Client: How does a binder grip a surface where greasy side chains lie among lysines and glutamates? It has to cover the former without stranding the charges of the latter away from water. My target is a DUF3006 domain-containing protein from Thermotogota, and I have a 64-residue minibinder.

Target sequence: MSDCEKLLEKIAERFGCKVWVCEKIGKRISHIPGLKAGEERFLPPMVGFEDEKYVVFVQADEMSDQLKDMCEKVIECVRSDRKDRTPPRKGDS

Starting binder: NPKMKKKKLSKKELKKAKKELAKYDDAYQAILPPNGYVVFLVRKNGKRYLYVFDKNGNIYEYQV

Predicted structure:
């Protein structure tokens, strides 16, 4: 189990939510296989965090700031783990 | 408490809404199993919105 999958499981357990990570490809969003945790809820999904390449969707009773912060950390983990081929923009340093 | 706005639409309205949502800037579409939600993530008037379509003809709007 990857570090990012372990982080997702911690989020699902702590917040009682379903969480999963998707990738933006062209005009579509596709789930990244294996990057999910928690049990499905009968709630519409929400966006926990997104950046230029990724989106974290969440099914939870509430979207707390702590949950949003953890979703951001998931995307940071995914970028690091995959060695994302999209380099940081030169102005970011 | 997420602040989603929910609205029931007719079949014709749903088809039109999906076509119009695909035209916004920075627009992305997905189908999110297992519940079969169809989602559109769009930029509308400088703001970020998620639109969610369920199987019962409901549309939800969430400002990201």
């Amino acid at each position: 189990m990857s570090d990012c999958e372990k982080l997702l499981e911690k989020i699902a357990e702590r917040f009682g939510c379903k969480v999963w990570v998707c990738e933006k490809i062209g005009k579509r969003i596709s789930h990244i296989p294996g990057l999910k945790a928690g049990e499905e809820r009968f709630l519409p999904p929400m966006v926990g965090f997104e950046d230029e390449k990724y989106v974290v969707f969440v099914q939870a009773d509430e979207m707390s700031d702590q949950l949003k912060d953890m979703c951001e950390k998931v995307i940071e983990c995914v970028r690091s783990d995959r060695k994302d081929r999209t380099p940081p923009r030169k102005g970011d340093s | 408490n997420p602040k989603m706005k929910k609205k029931k639409l007719s079949k014709k309205e749903l088809k039109k809404a999906k076509k119009e949502l695909a035209k916004y800037d920075d627009a992305y579409q997905a189908i999110l199993p297992p519940n079969g939600y169809v989602v559109f993530l769009v930029r509308k008037n400088g703001k970020r919105y998620l639109y969610v379509f369920d199987k019962n003809g409901n549309i939800y709007e969430y400002q990201v």

Consultant: All structures and binding changes here are computed predictions, unconfirmed by measurement. The binder's second strand pairs, through Q29, with the backbone of target K27 and I29. Binder L32, V39, L41 and L50 cover a hydrophobic patch around target V55 and F57, while binder Y37 lies against target L43, P44 and P45. This design is our first running best.

Client: What is the verdict on the binder mutations Y28D, L32F and V52T?

Consultant: Predicted to be very detrimental, with no reliable pose. In the running best, Y28 rests on target K24, K27 and I29, L32 on target W20, P45 and F57, and V52 on target P44 and P45. Aspartate probably cannot replace the tyrosine's broad surface, though the three effects cannot be separated.

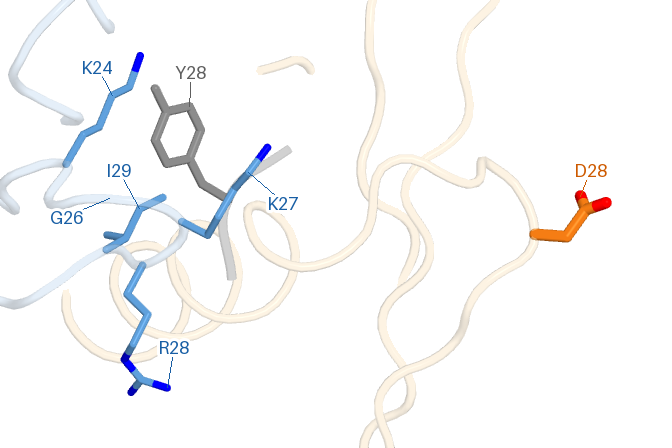
Y28D laid onto the earlier pose near target K24, K27 and I29, with the old side chain gray, the new one orange and target residues blue. In every panel, a dashed line is a polar contact in that particular model; the text counts only contacts that most of the models share.

Client: Do P2F, Q29F and V39L strengthen binding?

Consultant: No, predicted binding gets much weaker, and no dependable complex emerges. P2 only grazes target M63 and Q29 binds through its backbone, but V39 sits directly on target F57. A larger leucine might crowd that spot.

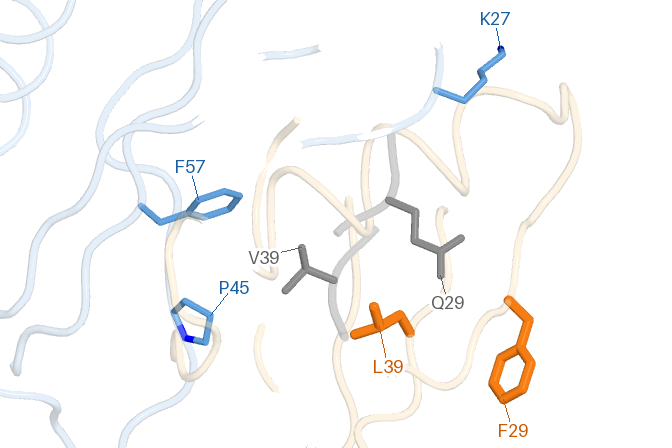
Q29F and V39L laid onto the earlier pose, with target K27, P45 and F57.

Client: Would M4Y and K16E help or hurt the interaction?

Consultant: Hurt, by prediction. Tyrosine touches target P44 just as methionine does, and binder position 16, in the helix, makes no lasting contact either way. The contacts leave this loss unexplained.

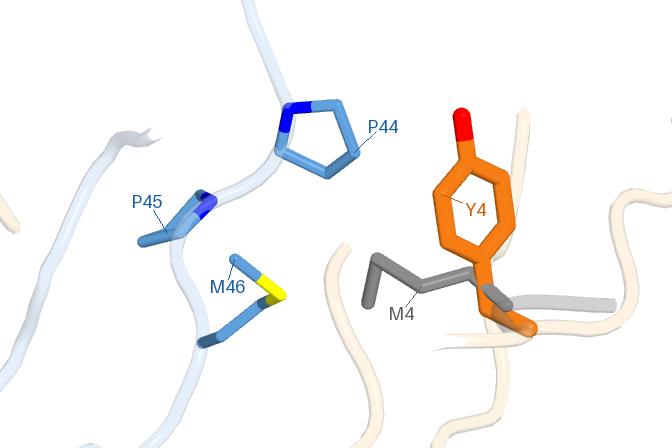
M4Y beside target P44, P45 and M46.

Client: Could A27L, Q29V and Y62H give a tighter hold?

Consultant: No, the modelled hold stays similar, so none is kept. Position 27 still just brushes target K27, and valine preserves the strand pairing, which uses backbone atoms. H62 keeps target M46 but loses V47, and binder L32 loses target W20 and F57, with no evident net cost.

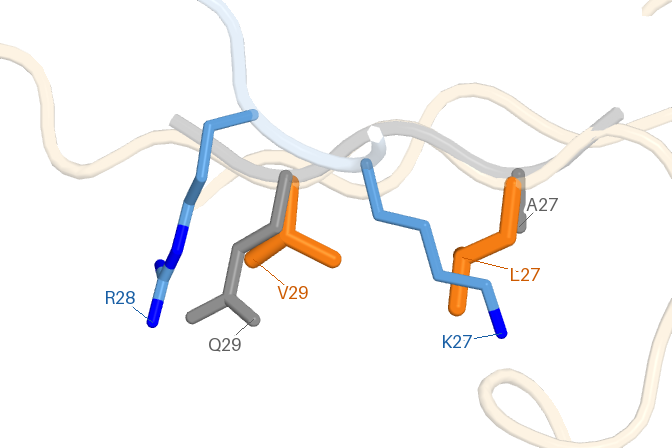
Q29V and A27L near target K27 and R28.

Client: Which direction does affinity move with N1K, Q29E, Y37M and L41W?

Consultant: Sharply downward in the prediction, without a trustworthy pose. Methionine lacks the hydroxyl that lets Y37 hydrogen-bond to the backbone of target L43, and tryptophan may be too bulky where L41 meets target I29 and V55. The two charge changes could also contribute.

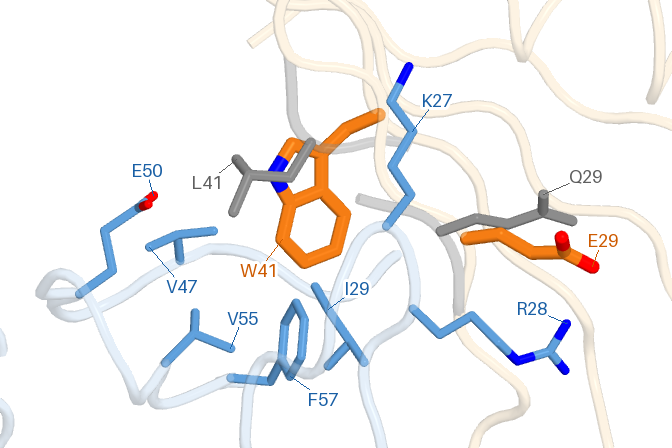
L41W and Q29E with target K27, I29, V55 and F57.

Client: Your verdict on Y28Q, P34N, Y37I and V64F?

Consultant: Detrimental, as computed. Q28 keeps the tyrosine's neighbors and adds a hydrogen bond to the backbone of target G26, N34 bonds to target E40, and F64 reaches target E50. However, I37 retains only target P45, losing P44 and the bond to L43. The new polar contacts may not repay the loss of two tyrosines.

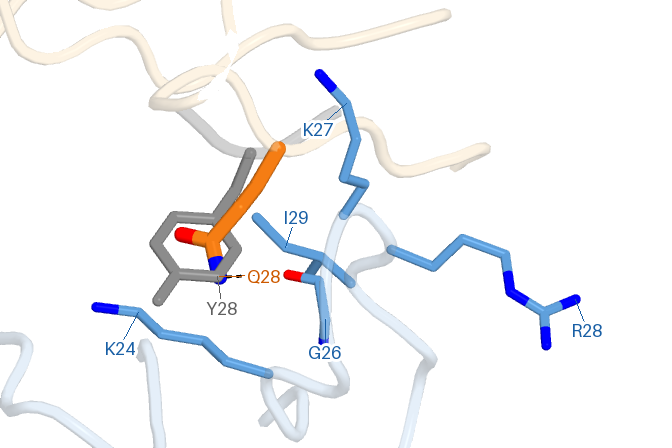
Y28Q among target K24, G26, K27 and I29.

Client: Do P2H, Q29M, V52Y and Y60F strengthen binding?

Consultant: No, it is expected to get far weaker. M29 adds contact with target R28, but F60 leaves target P44. Y52 still lies on target P44 and P45, while binder N35 and Y37 lose their hydrogen bonds to the target. Perhaps the large ring at 52 pushes this edge apart.

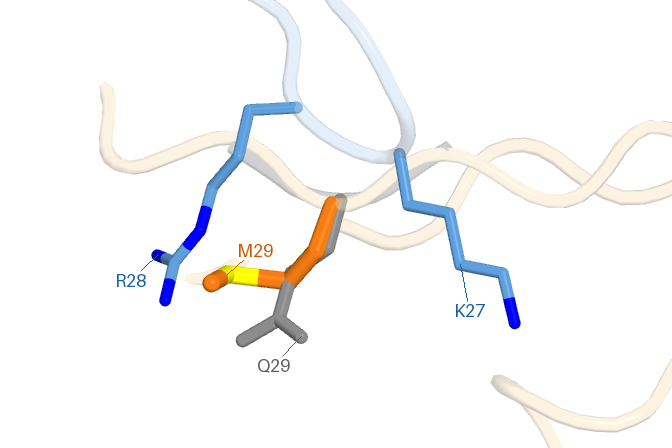
Q29M next to target K27 and R28.

Client: Would A27Y and L50F help or hurt?

Consultant: Hurt badly, according to the prediction, which finds no convincing placement. A27 is peripheral, whereas L50 fits against target M46, V47 and F57. A rigid ring may not fit the space that leucine fills.

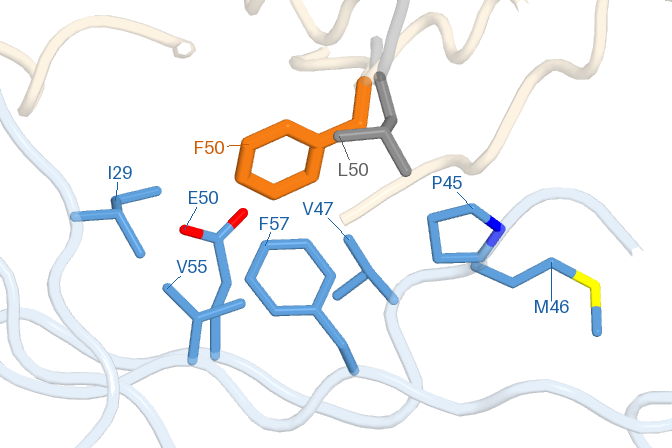
L50F laid onto the earlier pose, facing target M46, V47 and F57.

Client: Could Q29K, L32F and P34D tighten the hold?

Consultant: Yes, a tighter hold is predicted, and this variant becomes the running best. F32 keeps target W20, P45 and F57 and adds H31, plausibly because a ring suits those aromatic neighbors. K29 preserves the strand pairing, while D34 sits near target E40, a like charge. L32F also appears in the poorly performing Y28D variant, so its company matters.

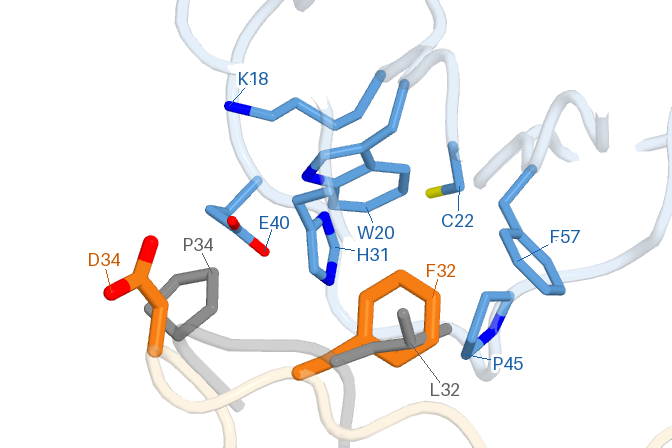
L32F and P34D with target W20, H31, E40, P45 and F57.

Client: Which way does affinity move with A27S and Y28D?

Consultant: Steeply downward, as modelled, and again Y28D comes without a reliable pose. Aspartate might seem a natural partner for target K24 and K27, but lysines also have long hydrocarbon stems. Those stems and target I29 probably favor a side chain that can lie across them.

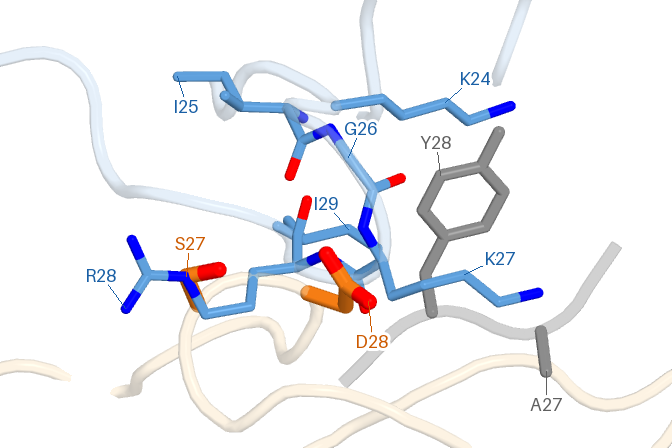
Y28D and A27S laid onto the earlier pose, near target K24, K27 and I29.

Client: What is the verdict on K29E, F32L, P33E and G57L?

Consultant: Detrimental, in the prediction. Returning to leucine at 32 gives up target H31 and F57, which supports a role for the ring. E29 keeps the backbone pairing, and positions 33 and 57 make no steady contact. A new salt bridge from binder D34 to target K18 does not rescue the variant.

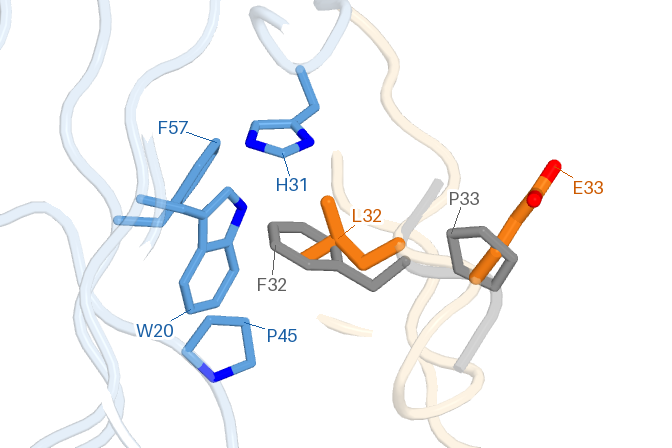
F32L and P33E with target W20, H31, P45 and F57.

Client: Do L41Y, L50Y and Y60M strengthen binding?

Consultant: No, computed binding gets much weaker, and the pose is uncertain. The two leucines cover target I29, V55, M46 and V47, while Y60 rests on target P44. Tyrosines at 41 and 50 would bring bulk and hydroxyls into a greasy patch, a likely mismatch.

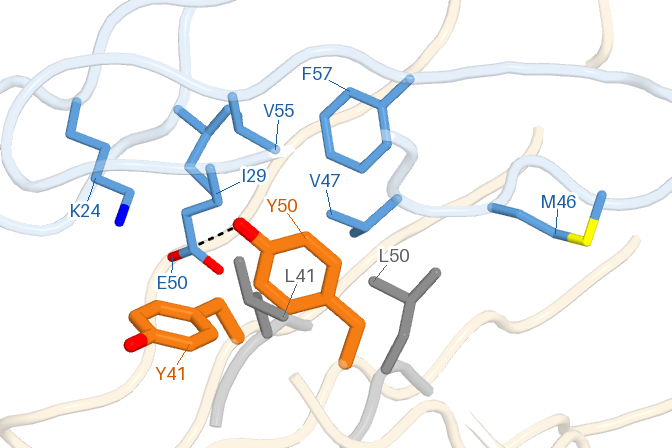
L50Y and L41Y with target I29, M46, V47, V55 and F57.

Client: Would A27L and L41I help or hurt?

Consultant: They are predicted to hurt. L27 hardly reaches target K27, and I41 keeps target I29 and V55 while adding F57, so these contacts do not explain the decline. Since A27L also occurs in a neutral variant, isoleucine's different branching is a tentative suspect.

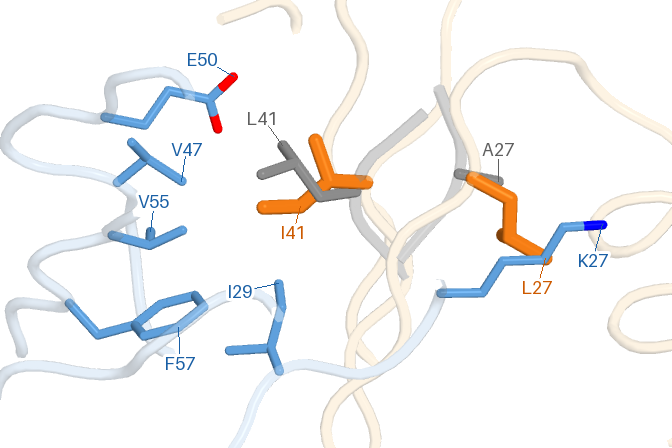
L41I and A27L near target K27, I29, V55 and F57.

Client: Could L41Y, R48M and Y62L give a tighter hold?

Consultant: No, a far looser hold is expected, with no settled pose. Methionine cannot form the salt bridge that R48 makes with target E50, and tyrosine again enlarges position 41. The ring that Y62 sets against target M46 goes too. Any of these could matter.

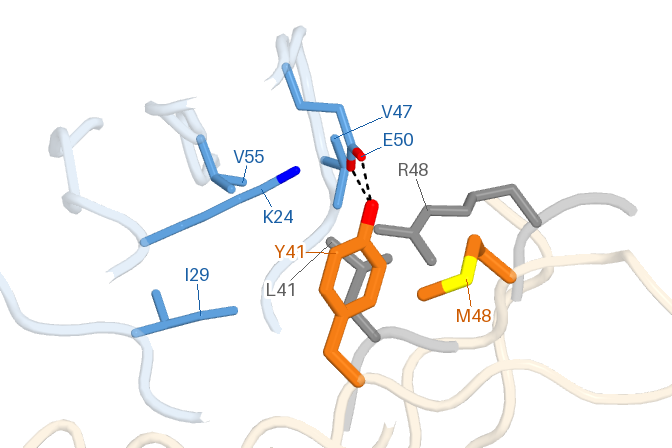
L41Y and R48M with target K24, I29, E50 and V55.

Client: Which direction does affinity take with V39T and L50M?

Consultant: Far downward, by prediction. T39 loses target F57 and only skims P45. M50 keeps target M46 and V47 and reaches F57, but binder L41 loses target V55. Threonine is about valine's size, so its hydroxyl may be unwelcome on this nonpolar surface.

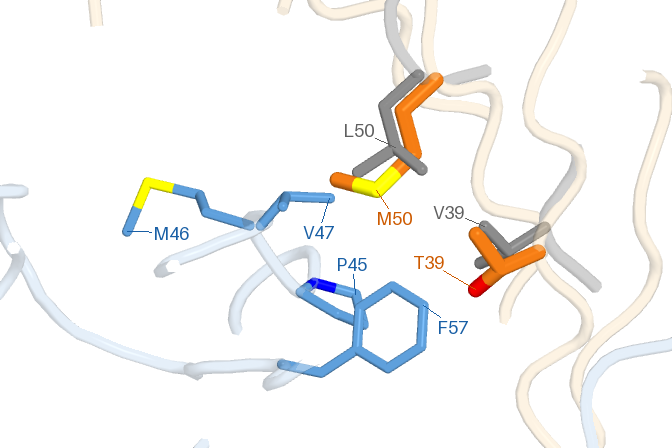
L50M and V39T facing target P45, M46, V47 and F57.

Client: Your verdict on K44I and E61W?

Consultant: Beneficial, as predicted, and both join the running best. Neither position steadily touches the target, before or after. Elsewhere, binder N1 meets target E62, and binder Y62 hydrogen-bonds to the backbone of target V47. Isoleucine and tryptophan both suit strands and might steady the binder's sheet, but the contacts give no direct explanation.

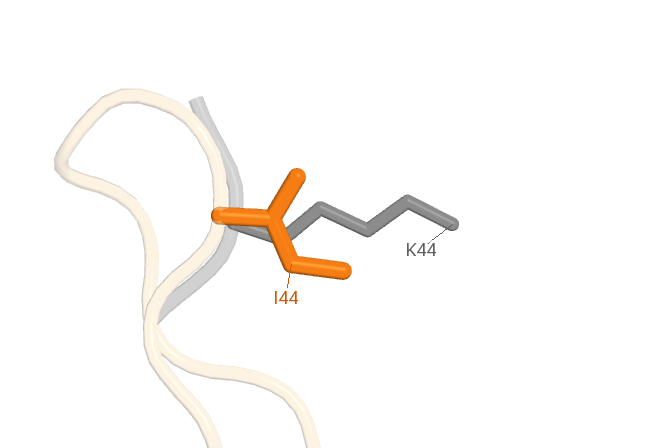
K44I on the binder, with no target residue close enough to be drawn.

Client: Do N35L, L41I and L50Y strengthen binding?

Consultant: No, modelled binding gets much weaker. L35 trades a hydrogen bond to target E40 for packing against K18, W20 and E40. I41 adds target E50, but Y50 loses target M46, and binder I31 and F32 let go of target H31. Changes at 41 and 50 again accompany a decline, making them the likelier causes.

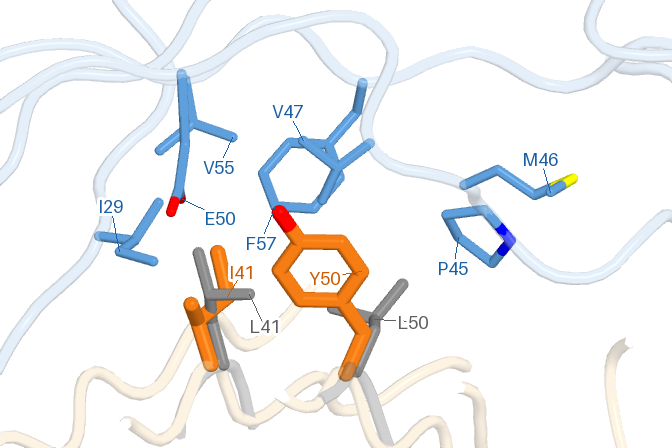
L41I and L50Y with target I29, M46, V47, E50 and V55.

Client: Would M4I, P33K, N35L and V52T help or hurt?

Consultant: Help, the prediction says, and all four are carried forward. L35 again lies against target K18, W20 and E40, now with binder L41 and L50 intact, plausibly extending the hydrophobic cover. Position 4 shifts from target P44 to M46, and T52 keeps only target P45. K33 has no steady partner, though binder D34 no longer sits close to the like charge of target E40. No single mutation can take the credit.

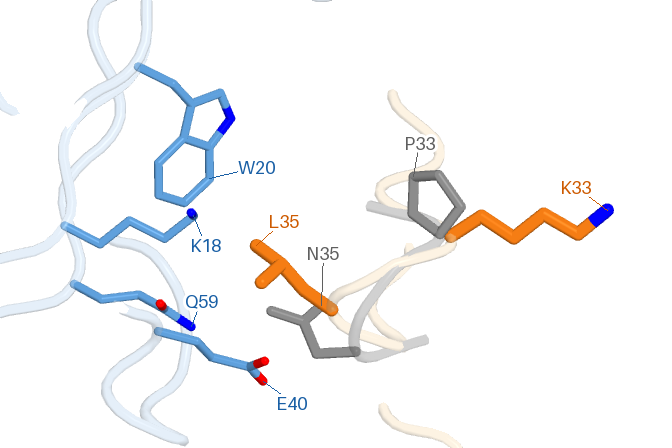
N35L and P33K near target K18, W20, E40 and Q59.

Client: Could Y28F, D34N, R48K and L50K tighten the hold?

Consultant: No, the predicted hold is far looser, with no credible pose. Three of the mutations are fairly conservative, but L50K places a charge where leucine meets target M46, V47 and F57. Burying that charge is probably costly, although the others may contribute.

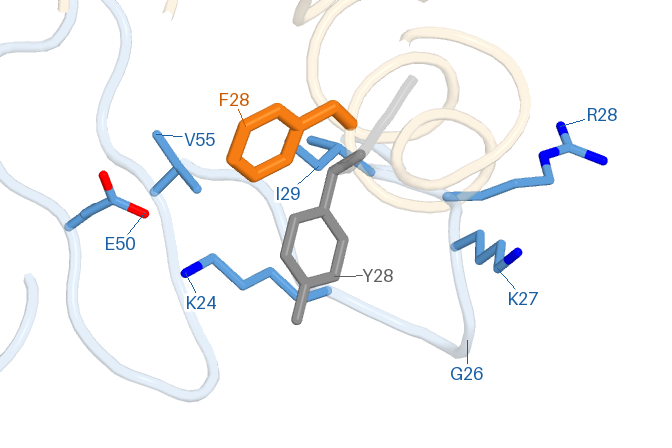
Y28F laid onto the earlier pose, near target K24, K27 and I29.

Client: Which design is best overall?

Consultant: The one carrying M4I, Q29K, L32F, P33K, P34D, N35L, K44I, V52T and E61W. It is predicted to bind far better than the start, with a confidently modelled interface.

Final binder: NPKIKKKKLSKKELKKAKKELAKYDDAYKAIFKDLGYVVFLVRINGKRYLYTFDKNGNIYWYQV

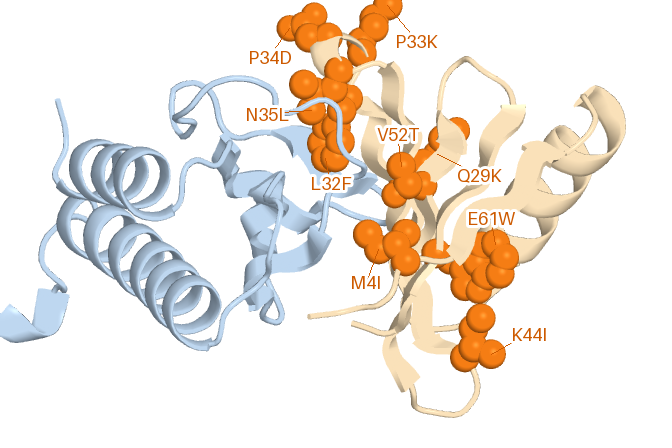
The whole final complex, with the target pale blue, the binder pale orange and side chains that differ from the start as orange spheres.

Client: So what does this target want from a binder?

Consultant: The predictions favor a paired strand beside a closely fitted hydrophobic center. Binder position 29 supplies backbone hydrogen bonds and accepts several side chains. The center favors valine at 39 and leucines at 41 and 50, against target I29, M46, V47, V55 and F57. Around it, the preferred binder residues are Y28 across the target's lysines, Y37 bonding to the backbone of target L43, F32 and L35 against target W20, and R48 pairing with target E50.

Because the mutations always come in groups, these preferences are inferences. Still, the predictions argue against aspartate at 28, against giving up the tyrosine at 37, and above all against extra bulk, altered branching or polarity at 39, 41 and 50.